Nanobody recognition of a Stenotrophomonas toxin

A glutamate projects from a helix of the target, a type II toxin-antitoxin system RelE/ParE family toxin from Stenotrophomonas, setting a negative charge among nonpolar neighbors. The starting nanobody covers this helix and a nearby strand. All structures here are computed, and every outcome reflects how a modelled interface scores rather than a measurement of binding.

Target: MKNTDDSSKRKTKTKTAGNKKTQERTKPSPRTVVIDKKVHKDLEKLPEWARDVFLGDLELISIGERPFSDEEPLFSAGDGVMELKVQGRPAYRCMYHLNSPGKVMVLHATAKTTQGQDKKLVATTKARLKSLK

Starting nanobody: QVQLQESGGGLVQAGSSLRLACAATGSTFSSYNPGWYRQAPGKQRGMVAIIFPSGITPYADSVKGRFTISRDNAKNTVYLQMNSLKPEDTATYYCHATEVLEDGYELIMDHYWGQGTQVTVSS

A model of the two together, with the target as the first chain:
């Protein structure tokens, strides 16, 4: 059931040595995904396919797996905030936080209509992170 | 509570095909994202394929074009057709399903896993 992550970037022949791995993966117990009313409404505004992709990503994250979509930290919205990215026209974003032991707190999901950092996206995410306190 | 039971694993030669099945009992499959995952010895468990309610079926890059996920709602069963098997496909394959619960203003995702079925591909 538990897994370890394998990462190798070099095209080295090298290392026929296998990945280092612990017997018991150190990742935590599965987390619960929490989607409140505001975030549920955000997801309902997305096309069904984009909503499905993000929900699948969150399922993977909740069991300690890497998401299907690309992701990056969103430091401007707060420490520990992650941004899931689905490319396209428009692009879509879903922000979450590993706030409490055992939980993945989903903060916001939206179409991204700007080329640069979306100030509204960041402000909404930041406000919702703050309201978790 | 849903219970998931995988079947169809075995030992096969490279280039062969296998079909895995995952039958749900105790409840109907959730409409959200049933899927197949696999774990090789010494590796982390990874996604193989997911079937979304919309009909979109994401696959891991390593299995695209060779594996096909499908579901039969009448039999409450999800399948993984595995063609052109390679030794790298050797792993324990797990069925996974999610139950989404509404709790006031929140949605909670709970996870269910099967016990796994072994697939071994020899060269």
């Amino acid at each position: 059931m538990k897994n370890t992550d394998d990462s190798s970037k070099r095209k080295t022949k090298t290392k026929t040595a296998g990945n280092k791995k612990t017997q018991e993966r150190t990742k935590p117990s599965p987390r619960t995904v929490v989607i409140d009313k505001k975030v549920h409404k955000d997801l309902e505004k997305l096309p069904e396919w984009a909503r499905d992709v993000f929900l699948g990503d969150l399922e993977l994250i909740s069991i300690g797996e890497r998401p299907f979509s690309d992701e990056e930290p969103l430091f401007s919205a707060g420490d520990g905030v992650m941004e899931l990215k689905v490319q396209g026209r428009p692009a879509y974003r879903c922000m979450y936080h590993l706030n409490s032991p055992g939980k993945v707190m989903v903060l916001h999901a939206t179409a991204k209509t700007t080329q640069g950092q979306d100030k509204k996206l960041v402000a909404t995410t930041k406000a919702r992170l703050k309201s978790l306190k | 509570q849903v219970q998931l039971q995988e079947s169809g694993g075995g030992l096969v030669q490279a280039g062969s095909s296998l079909r895995l099945a995952c039958a749900a009992t105790g409840s109907t499959f959730s409409s959200y994202n049933p899927g197949w995952y696999r774990q090789a010895p010494g590796k982390q468990r990874g996604m193989v394929a997911i079937i979304f309610p919309s009909g979109i079926t994401p696959y891991a890059d390593s299995v695209k074009g060779r594996f096909t996920i499908s579901r039969d709602n009448a039999k409450n069963t999800v399948y993984l057709q595995m063609n052109s098997l390679k030794p790298e496909d050797t792993a324990t394959y797990y069925c996974h399903a999610t139950e989404v619960l509404e709790d006031g203003y929140e949605l909670i995702m709970d996870h269910y896993w099967g016990q796994g079925t072994q697939v071994t591909v020899s060269s």

Residues are numbered sequentially along each chain, without an antibody numbering scheme. The glutamate is target E59, and residues not marked as the target's belong to the nanobody. Each variant is compared with its parent, the best design up to that point.

Variant 1. Y32W/S54M/L107E scores below the parent, which is kept. No reliable complex is predicted. In the parent, Y32 has no steady contact, S54 hydrogen-bonds to target D52, and L107 meets target I35 through both backbone and side chain. A charge beside that isoleucine may be unfavorable, but the three effects cannot be separated.

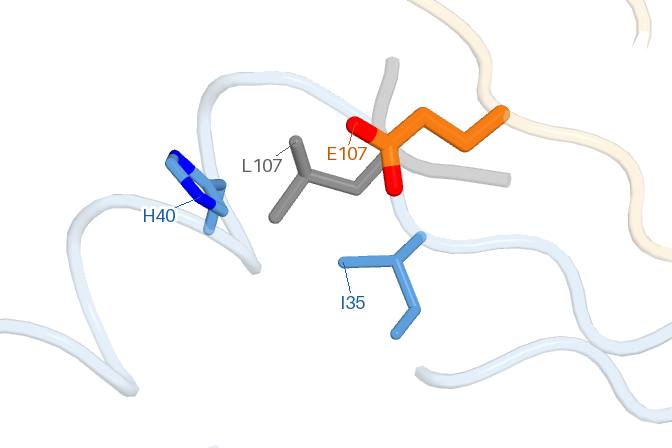
L107E beside target I35 and H40, with the old side chain gray, the new one orange and target residues blue. Dashes in these pictures mark polar contacts in a single prediction; the discussion ignores those that don't recur across predictions.

Variant 2. H111I scores level with the parent and is not adopted. Isoleucine in this CDR3 position still touches target E59 but gives up target I63 and a hydrogen bond to target S62. The nanobody shifts, and a new backbone hydrogen bond between M109 and target V33 may compensate.

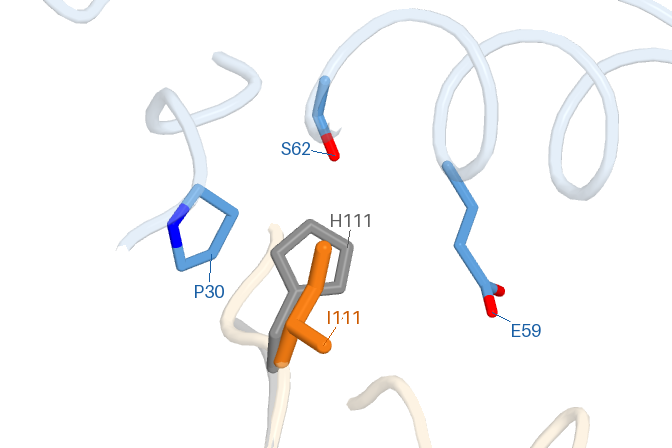
H111I near target P30, E59 and S62, with the old binder superposed on the new placement.

Variant 3. F52M scores above the parent and takes its place. The CDR2 phenylalanine lies against target D52, V53 and G56, whereas methionine reaches target F68. The nanobody repositions, bringing I50 onto target L60 while I56 leaves target W49. The flexible side chain may allow a better overall fit.

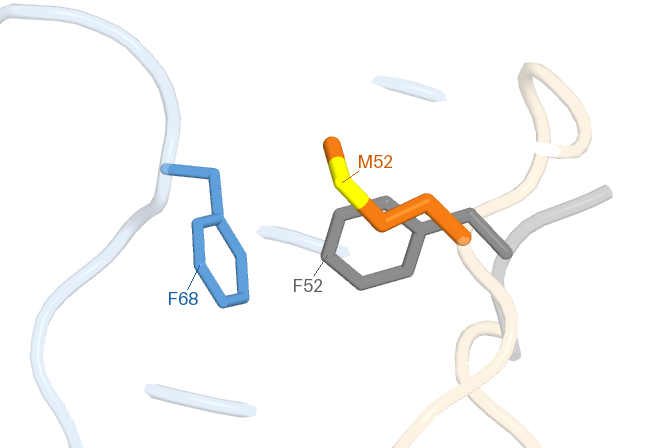
F52M and target F68, with the old binder superposed on the new placement.

Variant 4. With H96Y the score falls below the parent's, so histidine stays. H96, at the base of CDR3, touches target E59 and I63. Tyrosine keeps only the latter contact and the complex shifts, suggesting that the larger ring fits poorly beside the glutamate.

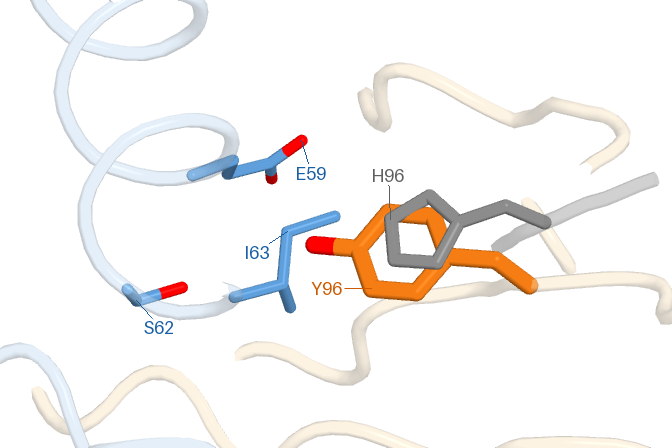
H96Y among target E59, S62 and I63.

Variant 5. S54G scores below the parent and is set aside. Serine now has no steady contact, and glycine only grazes target D52. Elsewhere, M52 gains target G56 while P58 loses target F68. The local contacts do not explain the decline.

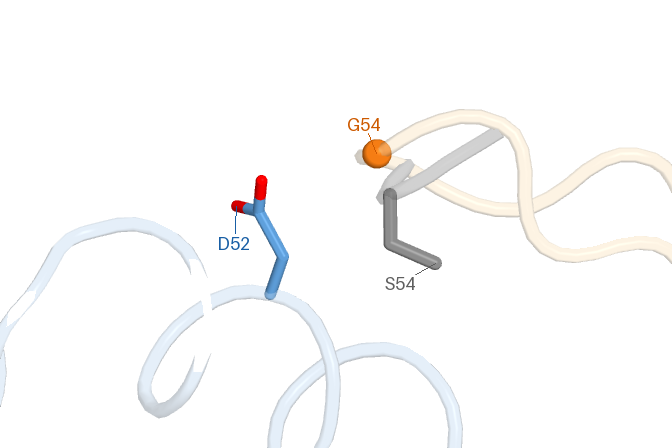
S54G near target D52, with the old binder superposed on the new placement.

Variant 6. S31R/G104D/D110Y scores far below the parent and is discarded. Its placement on the target is uncertain. In the parent, S31 and G104 brush target E59 and K37, respectively, and D110 hydrogen-bonds to target T32. The new charges look complementary, but all three side chains grow, and crowding is one possible cause.

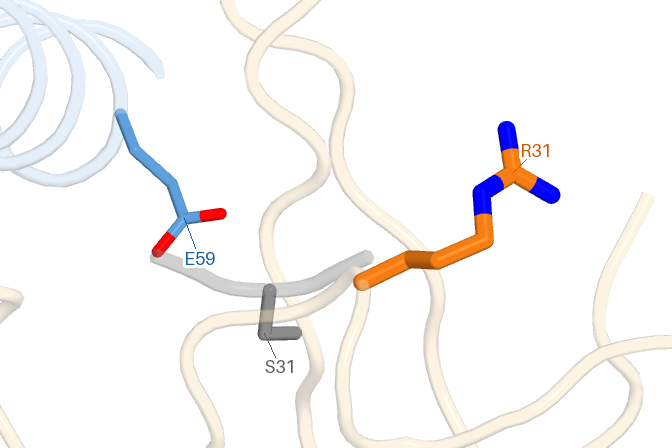
S31R near target E59, with the variant superposed on the earlier complex.

Variant 7. N33K/I108W also scores far below the parent, which remains. No dependable arrangement emerges. N33 in CDR1 hydrogen-bonds to target E59 and the backbone of target G56, while I108 rests on target T32. Lysine may be too long for that close approach, or tryptophan too bulky for the strand.

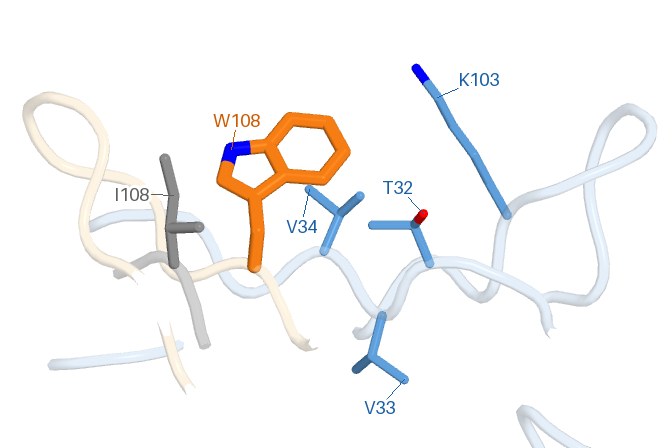
I108W beside target T32, V33, V34 and K103.

Variant 8. M109L/D110K/H111N scores above the parent and is carried forward. Leucine preserves the backbone bond and side-chain contact with target V33, although it no longer reaches target L55 or E59. Lysine forfeits the hydrogen bond to target T32. Asparagine keeps target I63 and forms a hydrogen bond to target S62 that histidine lacks in this parent. That bond may help, but no single replacement can be credited.

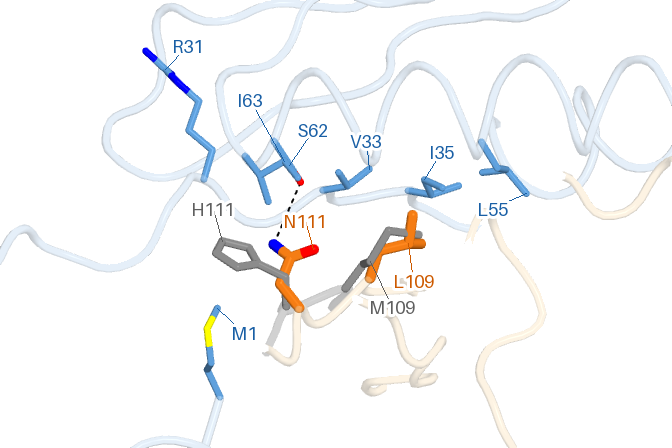
H111N and M109L with target R31, V33, I35, L55, S62 and I63, the old binder superposed on the new placement.

Variant 9. N33S/L107I scores above its parent and succeeds it. Serine retains the hydrogen bonds to target G56 and E59, adds one from its backbone to the glutamate, and touches target L60. Isoleucine keeps the backbone pairing with target I35 and the contact with target H40. As the nanobody shifts, Y32 settles against target D52 and E59. The shorter serine plausibly lets CDR1 approach the helix, though its effect is not isolated.

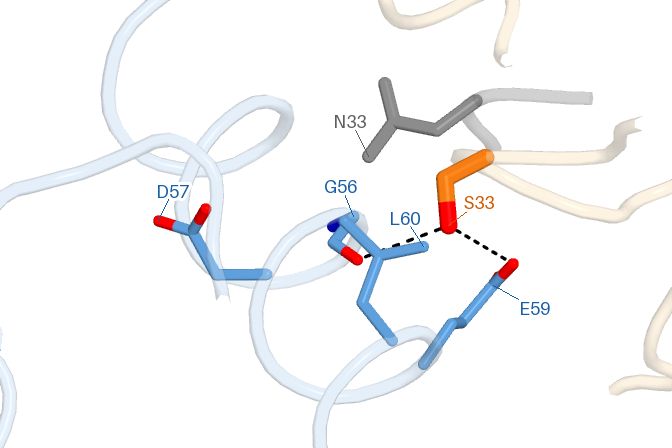
N33S facing target G56, D57, E59 and L60.

Variant 10. Y32R scores below the parent, and tyrosine is retained. Its contacts with target D52, L55 and E59, including a backbone hydrogen bond to the last, give way to a salt bridge with that glutamate. Neighboring S33 also loses hydrogen bonds to target G56 and E59. The ion pair apparently cannot repay the disruption of CDR1.

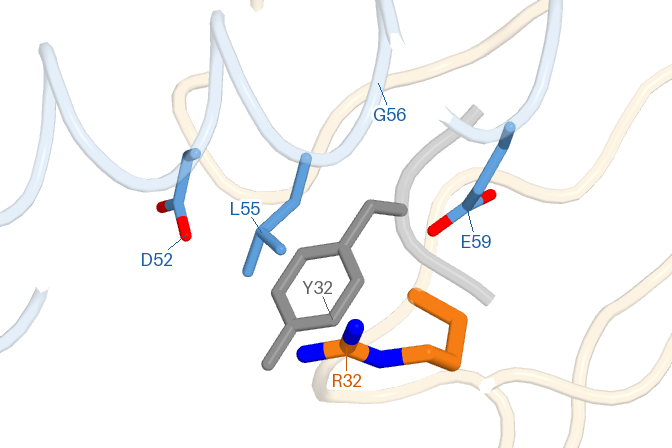
Y32R among target D52, L55, G56 and E59.

Variant 11. L109V scores far below the parent and is dropped. Both residues touch target V33 and pair with its backbone, while elsewhere S33 loses target L60 and P58 regains target F68. These changes hardly explain so large a fall. Valine may be too short to fill a space that leucine and methionine can occupy.

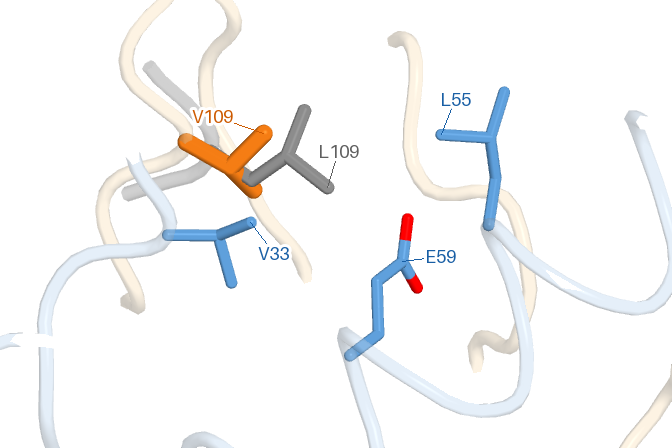
L109V near target V33, L55 and E59.

Variant 12. I108L scores above the parent and is adopted. Isoleucine touches target T32, whereas leucine spans both target T32 and V34, whose side chains lie on the same face of the strand. Moving the branch outward by one carbon appears to improve the fit without adding bulk.

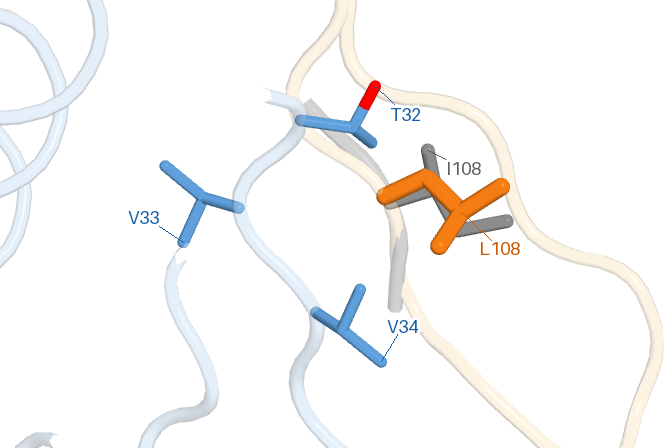
I108L alongside target T32, V33 and V34.

Variant 13. P53S/S54G/T98L scores above the parent and becomes the new one. S53 adds target V53 to proline's contact with target D52, and G54 loses a faint contact with target W49. L98 rests against target E59 without threonine's hydrogen bond, but H96 now supplies one. Since S54G alone scores below an earlier parent, its effect here either depends on context or is outweighed by its companions.

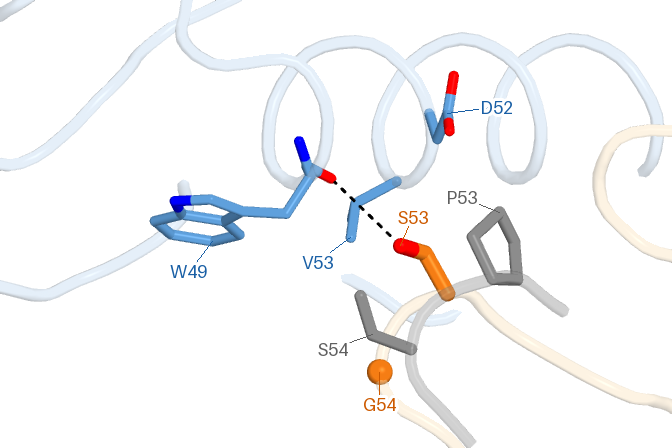
P53S and S54G near target W49, D52 and V53.

Variant 14. Y32V/I56L/P58L scores far below the parent and is rejected. The prediction gives no trustworthy complex. The replacements remove the tyrosine ring from target D52 and L55 and alter two CDR2 residues that touch target F68, so either region could be responsible.

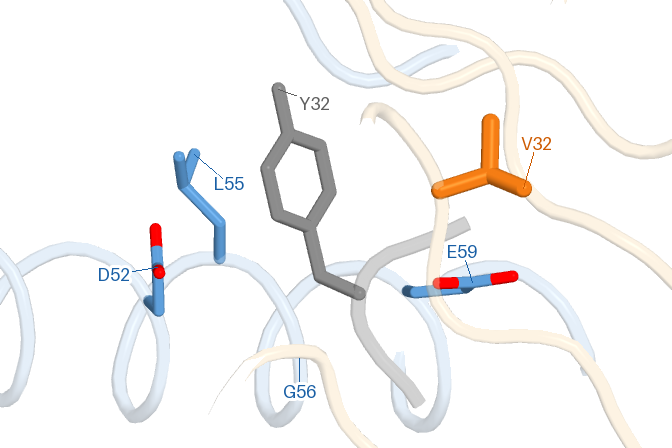
Y32V near target D52, L55, G56 and E59, with the variant superposed on the earlier complex.

Variant 15. I56L alone scores far below the parent, so isoleucine stays. Again the nanobody cannot be placed reliably, showing that this replacement could account for the preceding result. Isoleucine's branching may suit the contact with target F68, or support the shape of CDR2, in a way that leucine's does not.

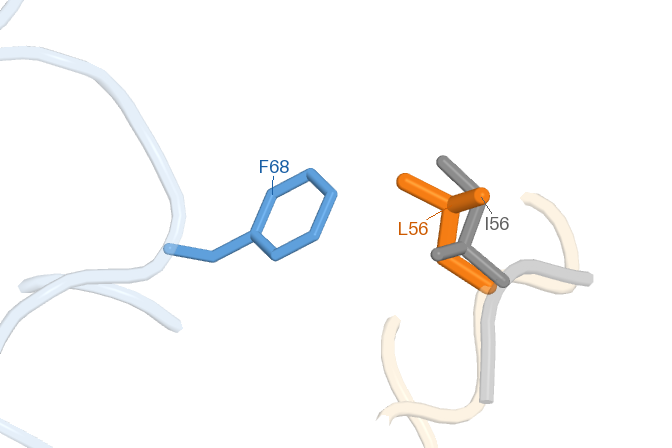
I56L beside target F68, with the variant superposed on the earlier complex.

Variant 16. I56L/Y105G scores far below the parent and is not kept. This time a complex is modelled, and L56 lacks the contact with target F68. G105 merely grazes target K37, losing tyrosine's backbone hydrogen bond. Glycine may loosen CDR3, but its cost cannot be separated from that of I56L.

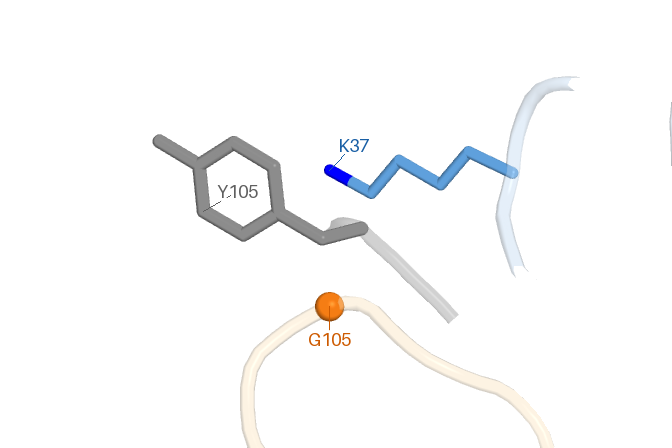
Y105G next to target K37.

Variant 17. L98R scores far below the parent, which stands. Leucine lies against target E59, but with arginine no convincing complex forms in the prediction. Despite its complementary charge, arginine is probably too long for a position that accommodates threonine or leucine.

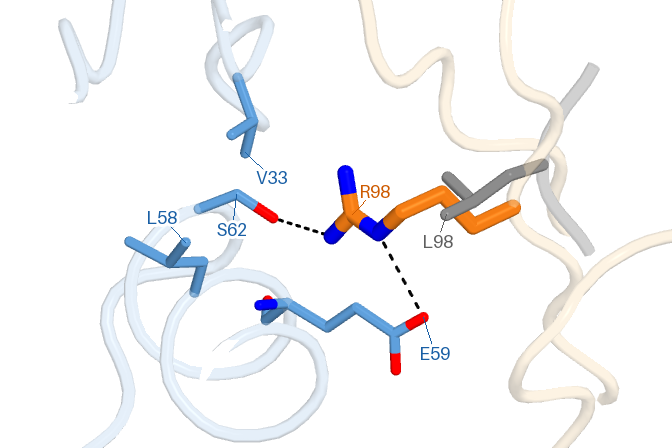
L98R among target V33, L58, E59 and S62.

The best design overall is variant 13, which also carries the replacements of variants 3, 8, 9 and 12. It scores far above the starting nanobody, and its interface is predicted with confidence.

Final nanobody: QVQLQESGGGLVQAGSSLRLACAATGSTFSSYSPGWYRQAPGKQRGMVAIIMSGGITPYADSVKGRFTISRDNAKNTVYLQMNSLKPEDTATYYCHALEVLEDGYEILLKNYWGQGTQVTVSS

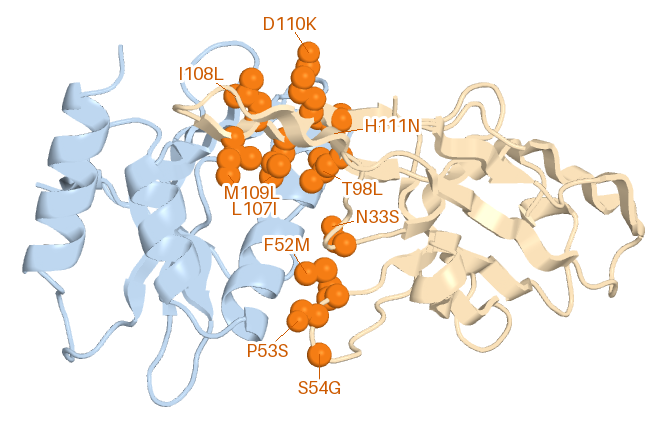
The final complex, with the target pale blue, the binder pale orange and side chains that differ from the start as orange spheres.

The predictions favor surrounding target E59 with compact hydrogen-bonding groups, supplied by S31, S33, H96 and the backbone of Y32, with leucine alongside at 98. Farther along the helix, they favor the Y32 ring against target D52 and L55, and a small polar residue such as N111 at target S62. CDR3 pairs with the target backbone at V33, I35 and K37 through L109, I107 and Y105, with leucine preferred at 108 and 109. Target F68 is best served by the nonpolar group of M52, I56 and P58.

The predictions disfavor long basic side chains near target E59, as every variant introducing one there scores below its parent. They also argue against tyrosine at 96, valine at 109 and leucine at 56. Shape appears to matter as much as chemical class, since exchanging isoleucine for leucine raises the score at 108 and sharply lowers it at 56.